The target was a YbaK/aminoacyl-tRNA synthetase-associated domain-containing protein from an unclassified Candidatus Omnitrophota bacterium, possibly a single domain of it, and the binder was a nanobody. All structures and effects on binding described here came from a prediction model, not from experiments.

Target sequence: MKTVNTLYDFLMEKHVPFQTIPHQKTYTALSTANEEHVPPRQVAKAVIVKADGTDVMVVIPANRMLNLFKLSDALGTTSIKVEEEREFKELFPGCELGAMPPIGSLYDMPSIVDVRLTENKEIFFNGGTHKESVKIATADFLRISEAEIADLVAE

Starting nanobody, numbered sequentially rather than by an antibody scheme: QVQLQESGGGLEQAGDSLRLSCAASGLTSRLNTMGWFRQAPGKEREFVAYIRLLGGRTYYTNSVKGRFTISRDNAKNTVYLQMNSLKPEDTAVYYCARSPSYRDLDSEESYDYWGQGTQVTVSS

Structure prediction before any mutation:
Amino acid sequence: MKTVNTLYDFLMEKHVPFQTIPHQKTYTALSTANEEHVPPRQVAKAVIVKADGTDVMVVIPANRMLNLFKLSDALGTTSIKVEEEREFKELFPGCELGAMPPIGSLYDMPSIVDVRLTENKEIFFNGGTHKESVKIATADFLRISEAEIADLVAE
Amino acid sequence: QVQLQESGGGLEQAGDSLRLSCAASGLTSRLNTMGWFRQAPGKEREFVAYIRLLGGRTYYTNSVKGRFTISRDNAKNTVYLQMNSLKPEDTAVYYCARSPSYRDLDSEESYDYWGQGTQVTVSS
Repeated sequence: MKTVNTLYDFLMEKHVPFQTIPHQKTYTALSTANEEHVPPRQVAKAVIVKADGTDVMVVIPANRMLNLFKLSDALGTTSIKVEEEREFKELFPGCELGAMPPIGSLYDMPSIVDVRLTENKEIFFNGGTHKESVKIATADFLRISEAEIADLVAE
Repeated sequence: QVQLQESGGGLEQAGDSLRLSCAASGLTSRLNTMGWFRQAPGKEREFVAYIRLLGGRTYYTNSVKGRFTISRDNAKNTVYLQMNSLKPEDTAVYYCARSPSYRDLDSEESYDYWGQGTQVTVSS
């Protein structure tokens, strides 16, 4: 069974309209945005961190870098470390690593979203493989993600 | 360092409403989960509801679903349990608890800090 079936089933169960966009294989959210001719500010990427022993999905725009001090403040935690792929690979069954949908609730994972993504009407993200993106309305993304919103990126 | 104190318990008639409060101190992380449990006379303590502080996701045991609502006030570091349509079966000591865990939150073993409990008695 393909990894994207789980995402699609989740979106359908939540009554979220979505569009799938196949593309050439890419390995970064920024290169995915370029391949699709989408402004990088509309493309979400997931960064997995360990914060005080808990795995947390941090969702930021493709053209931005995570600020760990801002994240620590938003979470109220004292220990934060960006996880390596070998550390989180078992948390995303059926996904190609680096192509995880940035929807923490899909994986029963706490998540926090950078405020700049909420300024878009639509959001793009990897659909579980490096050859496919998904587009949904930002309002639907926020509703199904059950995520906190905060300022998380470097200036 | 985390301290939890319940209040708002009392004697009510069936069909009435009651709101419990849990004041928390020493709770700094948004990755915590707050839960309500209850223990009826002669029974094991059982899960009632939880709320995840990050994102506000809630979950309820089946017997209270639709009647009870868990909520929080971030400014006051307080968690509430609004109990509507009370039944005599809701009679119990109600406990507030904190978990640093994100999984198995309907199990009391996941909670490491507990309040002293507040008595709720519902007469027919």

The site on the target spanned helix residues Ala74 and Leu75, strand residues Ala51, Thr54, Val56, Ser111 and Glu148, and loop residues Gly76, Thr77, Asp108, Met109, Pro110 and Glu146. It combined nonpolar surface with acidic side chains, and the nanobody reached it with all three CDR loops and framework Arg72. Each round was built on the running best and compared with it.

Round 1 tested p.Leu54Asn + p.Tyr102Ser, and predicted affinity decreased. In CDR2, Leu54 had packed against target Leu75, Pro110 and Glu148. Asparagine gained a hydrogen bond to the backbone of target Ser111 but lost Leu75. In CDR3, Tyr102 had covered target Asp108, Met109 and Pro110, whereas serine only grazed target Thr54. Binder Arg103 also lost its salt bridge to target Asp108. The new hydrogen bond apparently did not make up for these losses.

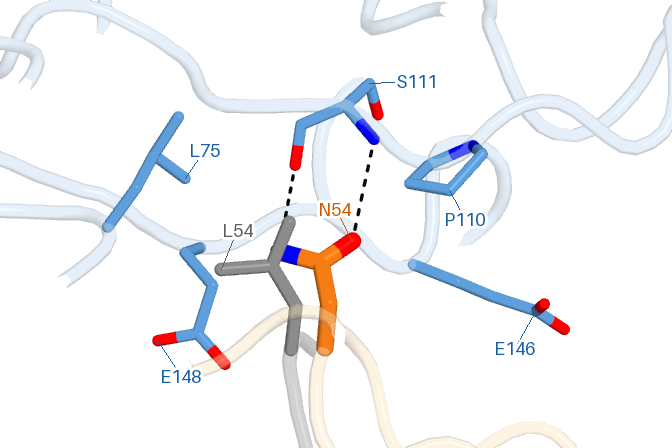
Close-up of p.Leu54Asn near target Leu75, Pro110, Ser111 and Glu148, with the old side chain gray, the new one orange and target residues blue. In every panel, a dashed line is a polar contact in that particular model; the text follows the consensus of the predictions, so the two can differ.

In round 2, p.Leu54Pro + p.Arg103Leu was predicted to be severely damaging. No reliable binding pose emerged. Proline restricts the backbone and lacks leucine's reach, while leucine at CDR3 position 103 cannot form arginine's salt bridge with target Asp108. Either could have been responsible.

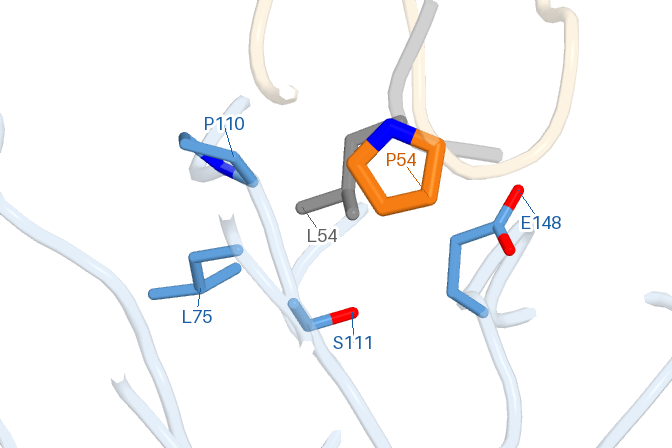
The p.Leu54Pro replacement, laid onto the earlier pose, beside target Leu75, Pro110 and Glu148.

Round 3 introduced p.Ser29Asp, and the predicted effect was negative. This CDR1 serine had only brushed target Leu75, Gly76 and Thr77. Aspartate packed against Gly76 and Thr77 but came close to target Asp52, and binder Arg52 lost its salt bridge with target Asp108. Repulsion between like charges probably outweighed the added packing.

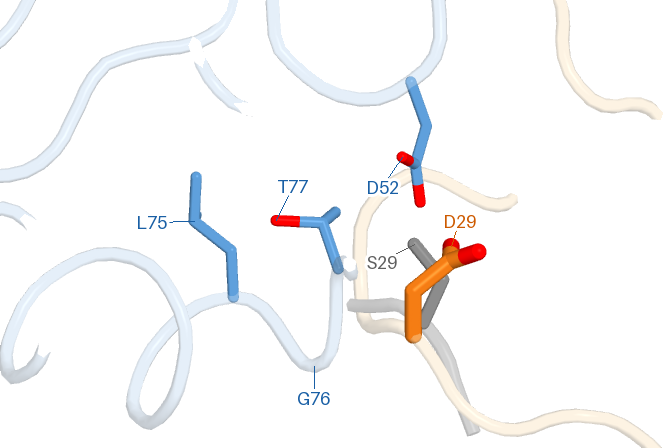
The p.Ser29Asp replacement with target Asp52, Leu75, Gly76 and Thr77.

With p.Arg30Gly + p.Tyr102Asp in round 4, the nanobody was expected to be a much weaker binder. The model could not place it with confidence. Arg30 in CDR1 had packed on target Leu75, made a backbone-to-backbone hydrogen bond with it and formed a salt bridge with target Glu148. Glycine has no side chain for the packing or the bridge, and aspartate at 102 swapped a ring for a negative charge where the ring had met target Asp108.

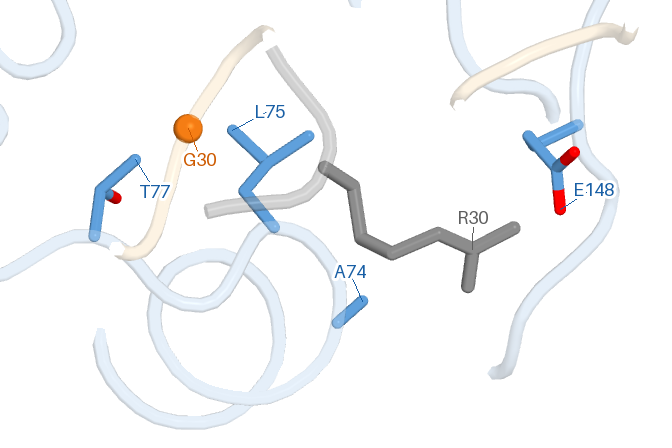
The p.Arg30Gly replacement, laid onto the earlier pose, near target Leu75 and Glu148.

Round 5 made the single replacement p.Leu54Val, and predicted affinity fell sharply. The pose was again unreliable. Valine is hydrophobic too, but it is shorter and branches next to the backbone. This suggested that fitting among target Leu75, Pro110 and Glu148 depended on shape as well as hydrophobicity.

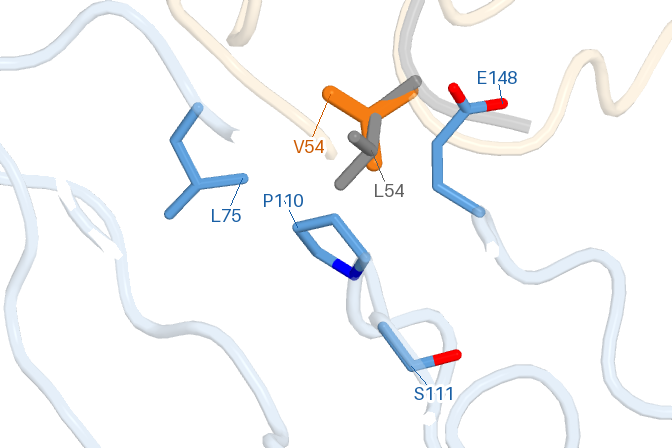
The p.Leu54Val replacement with target Leu75, Pro110, Ser111 and Glu148.

In round 6, p.Asp104Gly increased predicted affinity and was carried forward in the new running best. Neither residue at this CDR3 position touched the target consistently, although binder Leu31 gained packing on target Pro110. The benefit was presumably indirect: glycine may have let the loop settle differently, or losing a negative charge may have suited the acidic site.

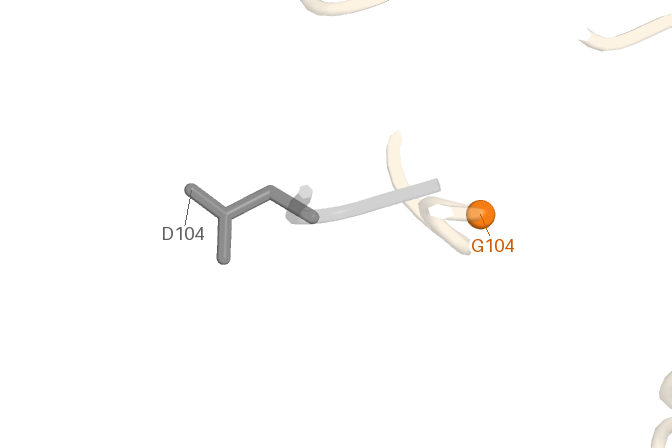
The p.Asp104Gly replacement, with the old binder laid onto the new pose and no target residue close enough to draw.

Round 7 combined p.Ser29Val + p.Arg57Ser, and predicted affinity was much lower. Arg57 in CDR2 had formed a salt bridge with target Glu146, which serine scarcely reached, and Val29 made no lasting contact. CDR1 also rearranged its contacts: binder Arg30 traded its hydrogen bond with target Leu75 for one to the backbone of Ala74, and binder Leu31 left target Thr54 and Val56 while gaining Asp52. Both the lost bridge and this rearrangement may have contributed.

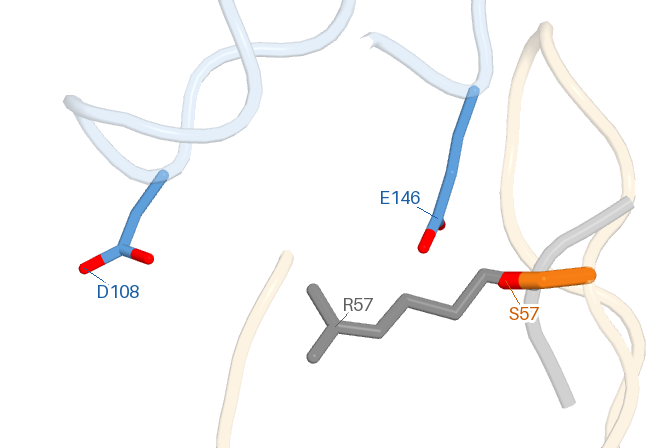
The p.Arg57Ser replacement with target Asp108 and Glu146.

For p.Arg52Lys in round 8, the predicted effect was negative. Lysine at this CDR2 position kept the salt bridge with target Asp108, so the contacts did not explain the result. Arginine's flat guanidinium group can pair with a carboxylate in ways that lysine's amine cannot, which may have mattered.

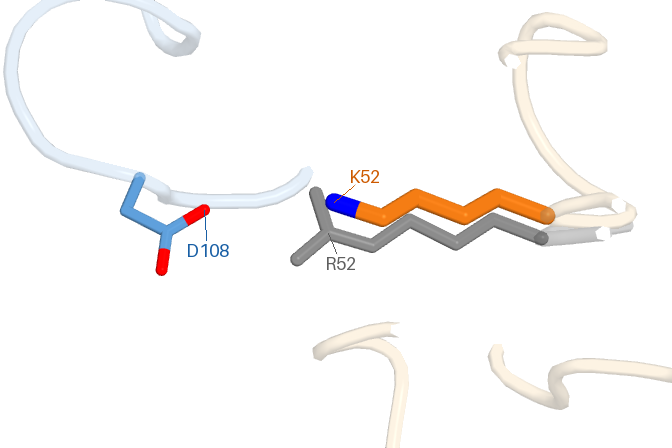
The p.Arg52Lys replacement beside target Asp108.

Round 9 tried p.Leu54Tyr + p.Tyr102Phe, which was predicted to be highly damaging. No dependable pose was found. Tyrosine put a bulky, polar-tipped ring where leucine had fitted against target Leu75, Pro110 and Glu148. Phenylalanine removed only a hydroxyl from the residue lying on target Met109 and Pro110. Position 54 was the likelier cause, though the pair could not establish that.

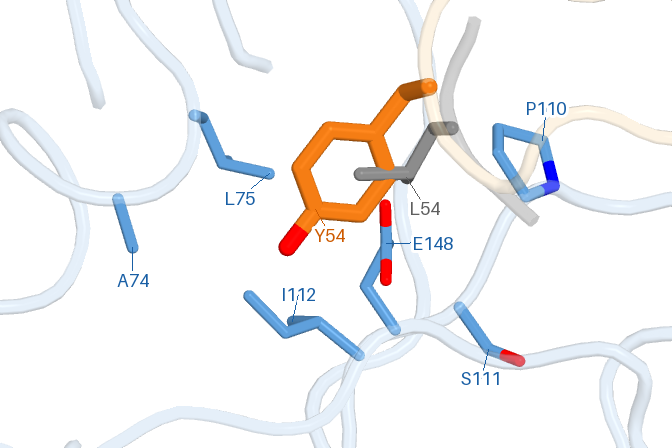
The p.Leu54Tyr replacement among target Leu75, Pro110, Ile112 and Glu148.

In round 10, p.Leu53Tyr + p.Leu54Val gave what was expected to be a far weaker binder. Its placement was uncertain. Leu53 in CDR2 had made only glancing contact with target Glu148. Valine at 54 had already been very costly alone, and the neighboring tyrosine showed no sign of compensating.

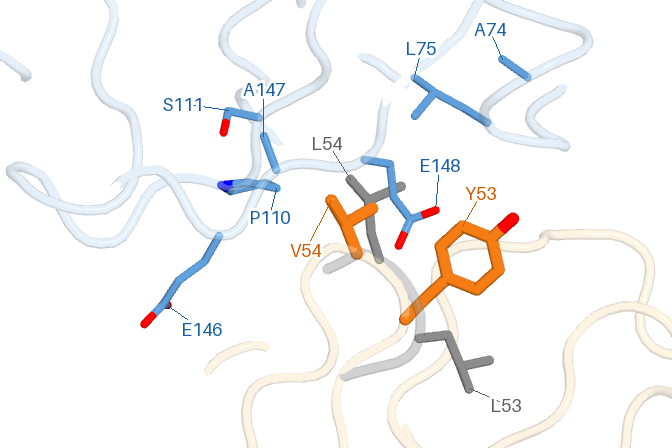
The p.Leu53Tyr + p.Leu54Val pair, laid onto the earlier pose, near target Leu75, Pro110 and Glu148.

Round 11 tested p.Tyr102Glu, and predicted affinity decreased steeply. Glutamate still packed on target Pro110 but lost Met109, the pose shifted, and binder Leu31 lost its own contact with Pro110. A flexible acid was probably a poor substitute for a ring on this nonpolar patch, especially with target Asp108 nearby.

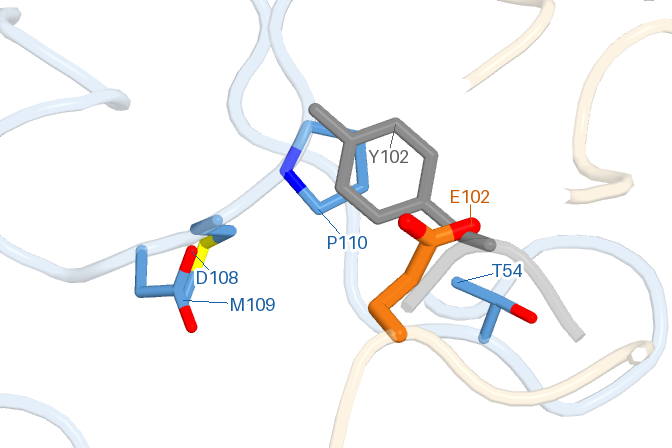
The p.Tyr102Glu replacement with target Asp108, Met109 and Pro110.

Round 12 brought p.Leu54Tyr + p.Gly56Ile, with a strongly negative predicted effect. The model did not settle on a trustworthy pose. Gly56 had no stable target contact, but isoleucine may have constrained the CDR2 backbone. Tyrosine again displaced the leucine that packed on target Leu75, Pro110 and Glu148, a plausible common cause with round 9.

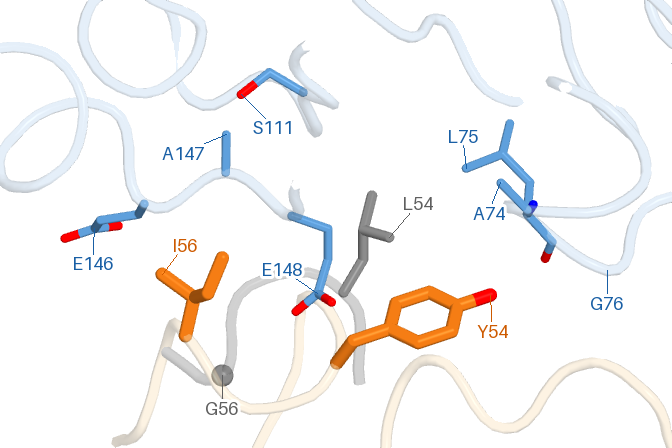
The p.Leu54Tyr + p.Gly56Ile pair, laid onto the earlier pose, near target Leu75, Glu146 and Glu148.

After p.Gly55His in round 13, predicted affinity was lower. The backbone of this CDR2 glycine had hydrogen-bonded to target Glu148. Histidine instead packed on target Glu146 and Ala147, while the salt bridges from binder Arg72 to Glu148 and from binder Arg103 to Asp108 disappeared. The added side chain seemed to prevent the close approach that glycine allowed.

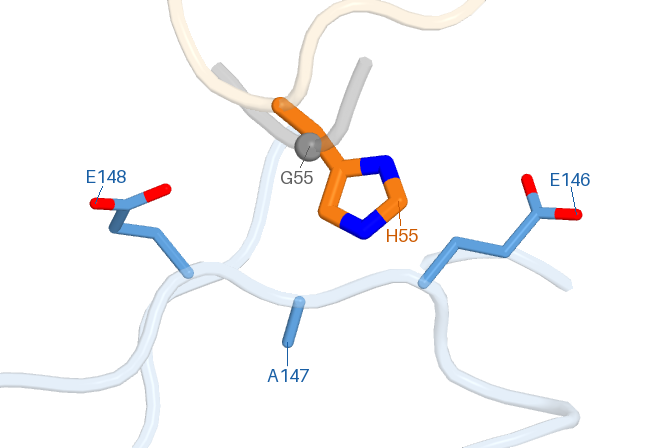
The p.Gly55His replacement with target Glu146, Ala147 and Glu148.

In round 14, p.Thr28Ser + p.Leu54Phe was predicted to be very damaging. No convincing pose resulted. Thr28 in CDR1 had only skimmed target Leu75 and Gly76, so suspicion fell mainly on position 54. Phenylalanine is nonpolar, but its rigid ring may not have fitted the space leucine occupied.

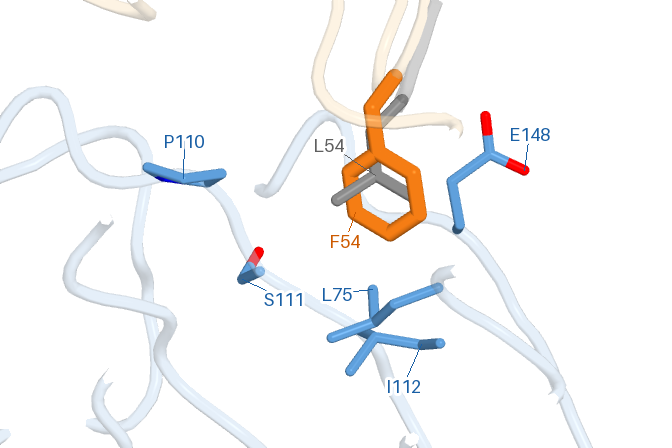
The p.Leu54Phe replacement among target Leu75, Pro110, Ile112 and Glu148.

Round 15 paired p.Leu54Gln + p.Tyr102Glu, and a much weaker binder was expected. The pose could not be assigned reliably. Both residues that had packed on target Pro110 were now flexible and polar. Glutamate at 102 had been very costly by itself, so little could be concluded about glutamine.

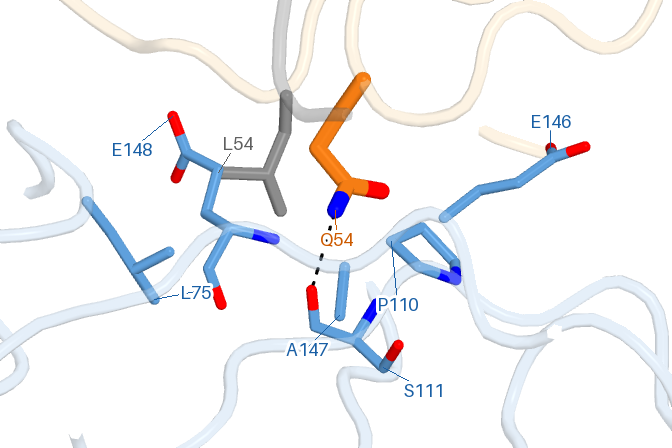
The p.Leu54Gln replacement near target Leu75, Pro110 and Glu148.

In round 16, p.Tyr102Phe + p.Arg103Tyr was predicted to be advantageous, and both replacements entered the running best. Phe102 kept the packing on target Pro110, though not on Met109. Arg103 had packed on target Asp108 and formed a salt bridge with it; tyrosine retained the packing and hydrogen-bonded to that residue's backbone instead. Binder Arg52 still paired with the Asp108 side chain, so a second positive charge may have been dispensable. The gain belonged to the pair, as neither replacement was tested alone.

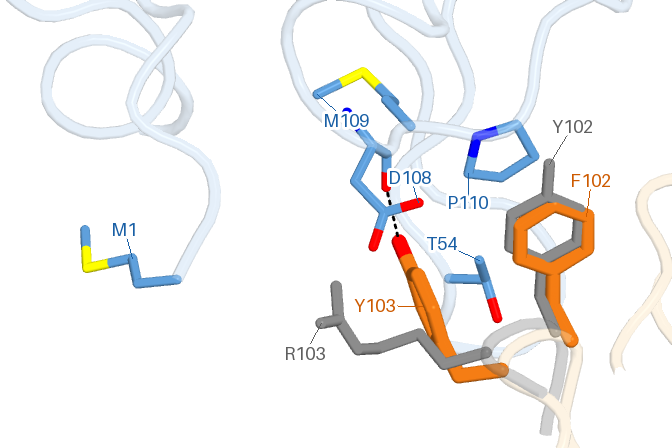
The p.Tyr102Phe + p.Arg103Tyr pair with target Asp108, Met109 and Pro110.

Round 17 applied p.Thr33Val + p.Tyr103Arg, and predicted affinity decreased. Position 33 in CDR1 had no consistent target contact before or after. The restored arginine lost tyrosine's hydrogen bond and packing at target Asp108 without recovering its old salt bridge. That loss offered a likely explanation, although an indirect effect of valine remained possible.

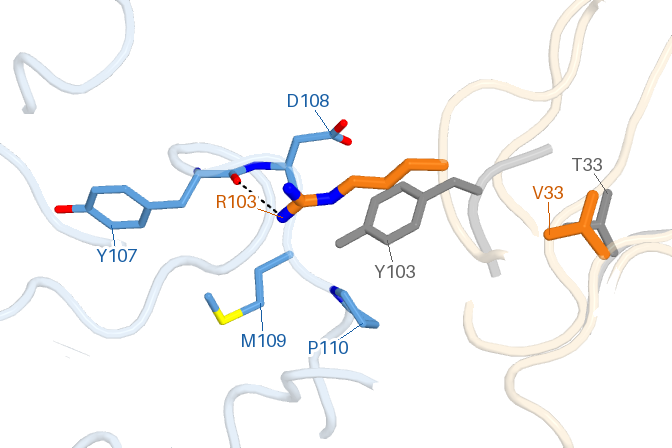
The p.Thr33Val + p.Tyr103Arg pair with target Tyr107, Asp108, Met109 and Pro110.

In round 18, p.Pro100Arg + p.Tyr103Arg lowered predicted affinity greatly. Arg103 hardly reached target Asp108, and CDR3 position 100 made no steady contact as either residue. Binder Arg30 lost its packing on target Leu75, Leu31 its packing on Pro110, and Arg52 its bridge to Asp108. Removing the proline may have loosened CDR3, adding to the loss of tyrosine.

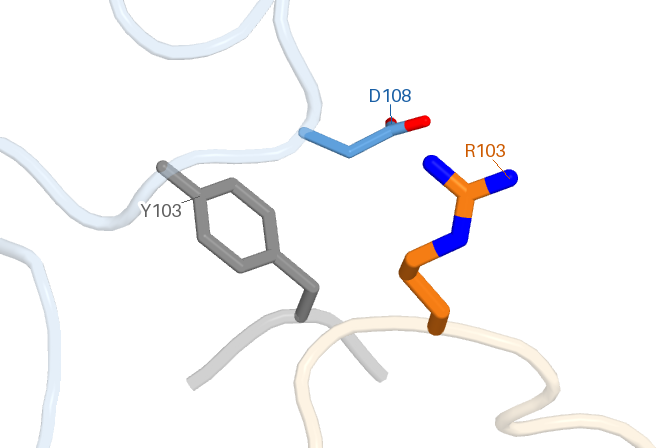
The p.Tyr103Arg replacement beside target Asp108, with the old binder laid onto the new pose.

The best design overall came from round 16 and carried p.Tyr102Phe + p.Arg103Tyr + p.Asp104Gly, all in CDR3. Its predicted affinity was far higher than that of the starting nanobody, and its interface was modelled with moderate confidence.

Final sequence: QVQLQESGGGLEQAGDSLRLSCAASGLTSRLNTMGWFRQAPGKEREFVAYIRLLGGRTYYTNSVKGRFTISRDNAKNTVYLQMNSLKPEDTAVYYCARSPSFYGLDSEESYDYWGQGTQVTVSS

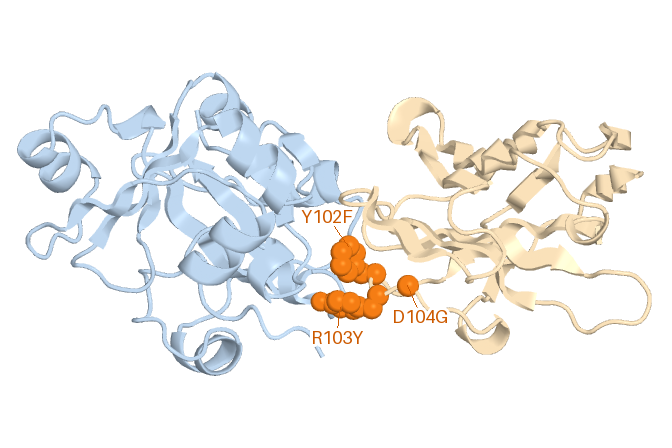
The whole final complex, with the target pale blue, the binder pale orange and side chains that differ from the start shown as orange spheres.

Against this target, the predictions favored a nonpolar center supported by positive charges. Binder Leu54 packed on target Leu75, Pro110 and Glu148, and every variant that changed it fared worse, though only valine was tested alone. Binder Leu31 covered target Ala51, Val56, Thr77 and Pro110. In CDR3, the favored arrangement was an aromatic ring at 102 on target Pro110, tyrosine at 103 against target Asp108, and glycine at 104. Binder Arg30 and Arg72 paired with target Glu148, Arg57 with Glu146, and Arg52 with Asp108, where lysine was a poorer substitute. Glycine at 55 preserved a backbone hydrogen bond to target Glu148.

The predictions argued against acidic residues at binder positions 29 and 102, bulk at 55, and changes of size or shape at 54. They also disfavored new contacts gained at the expense of the existing packing and salt bridges.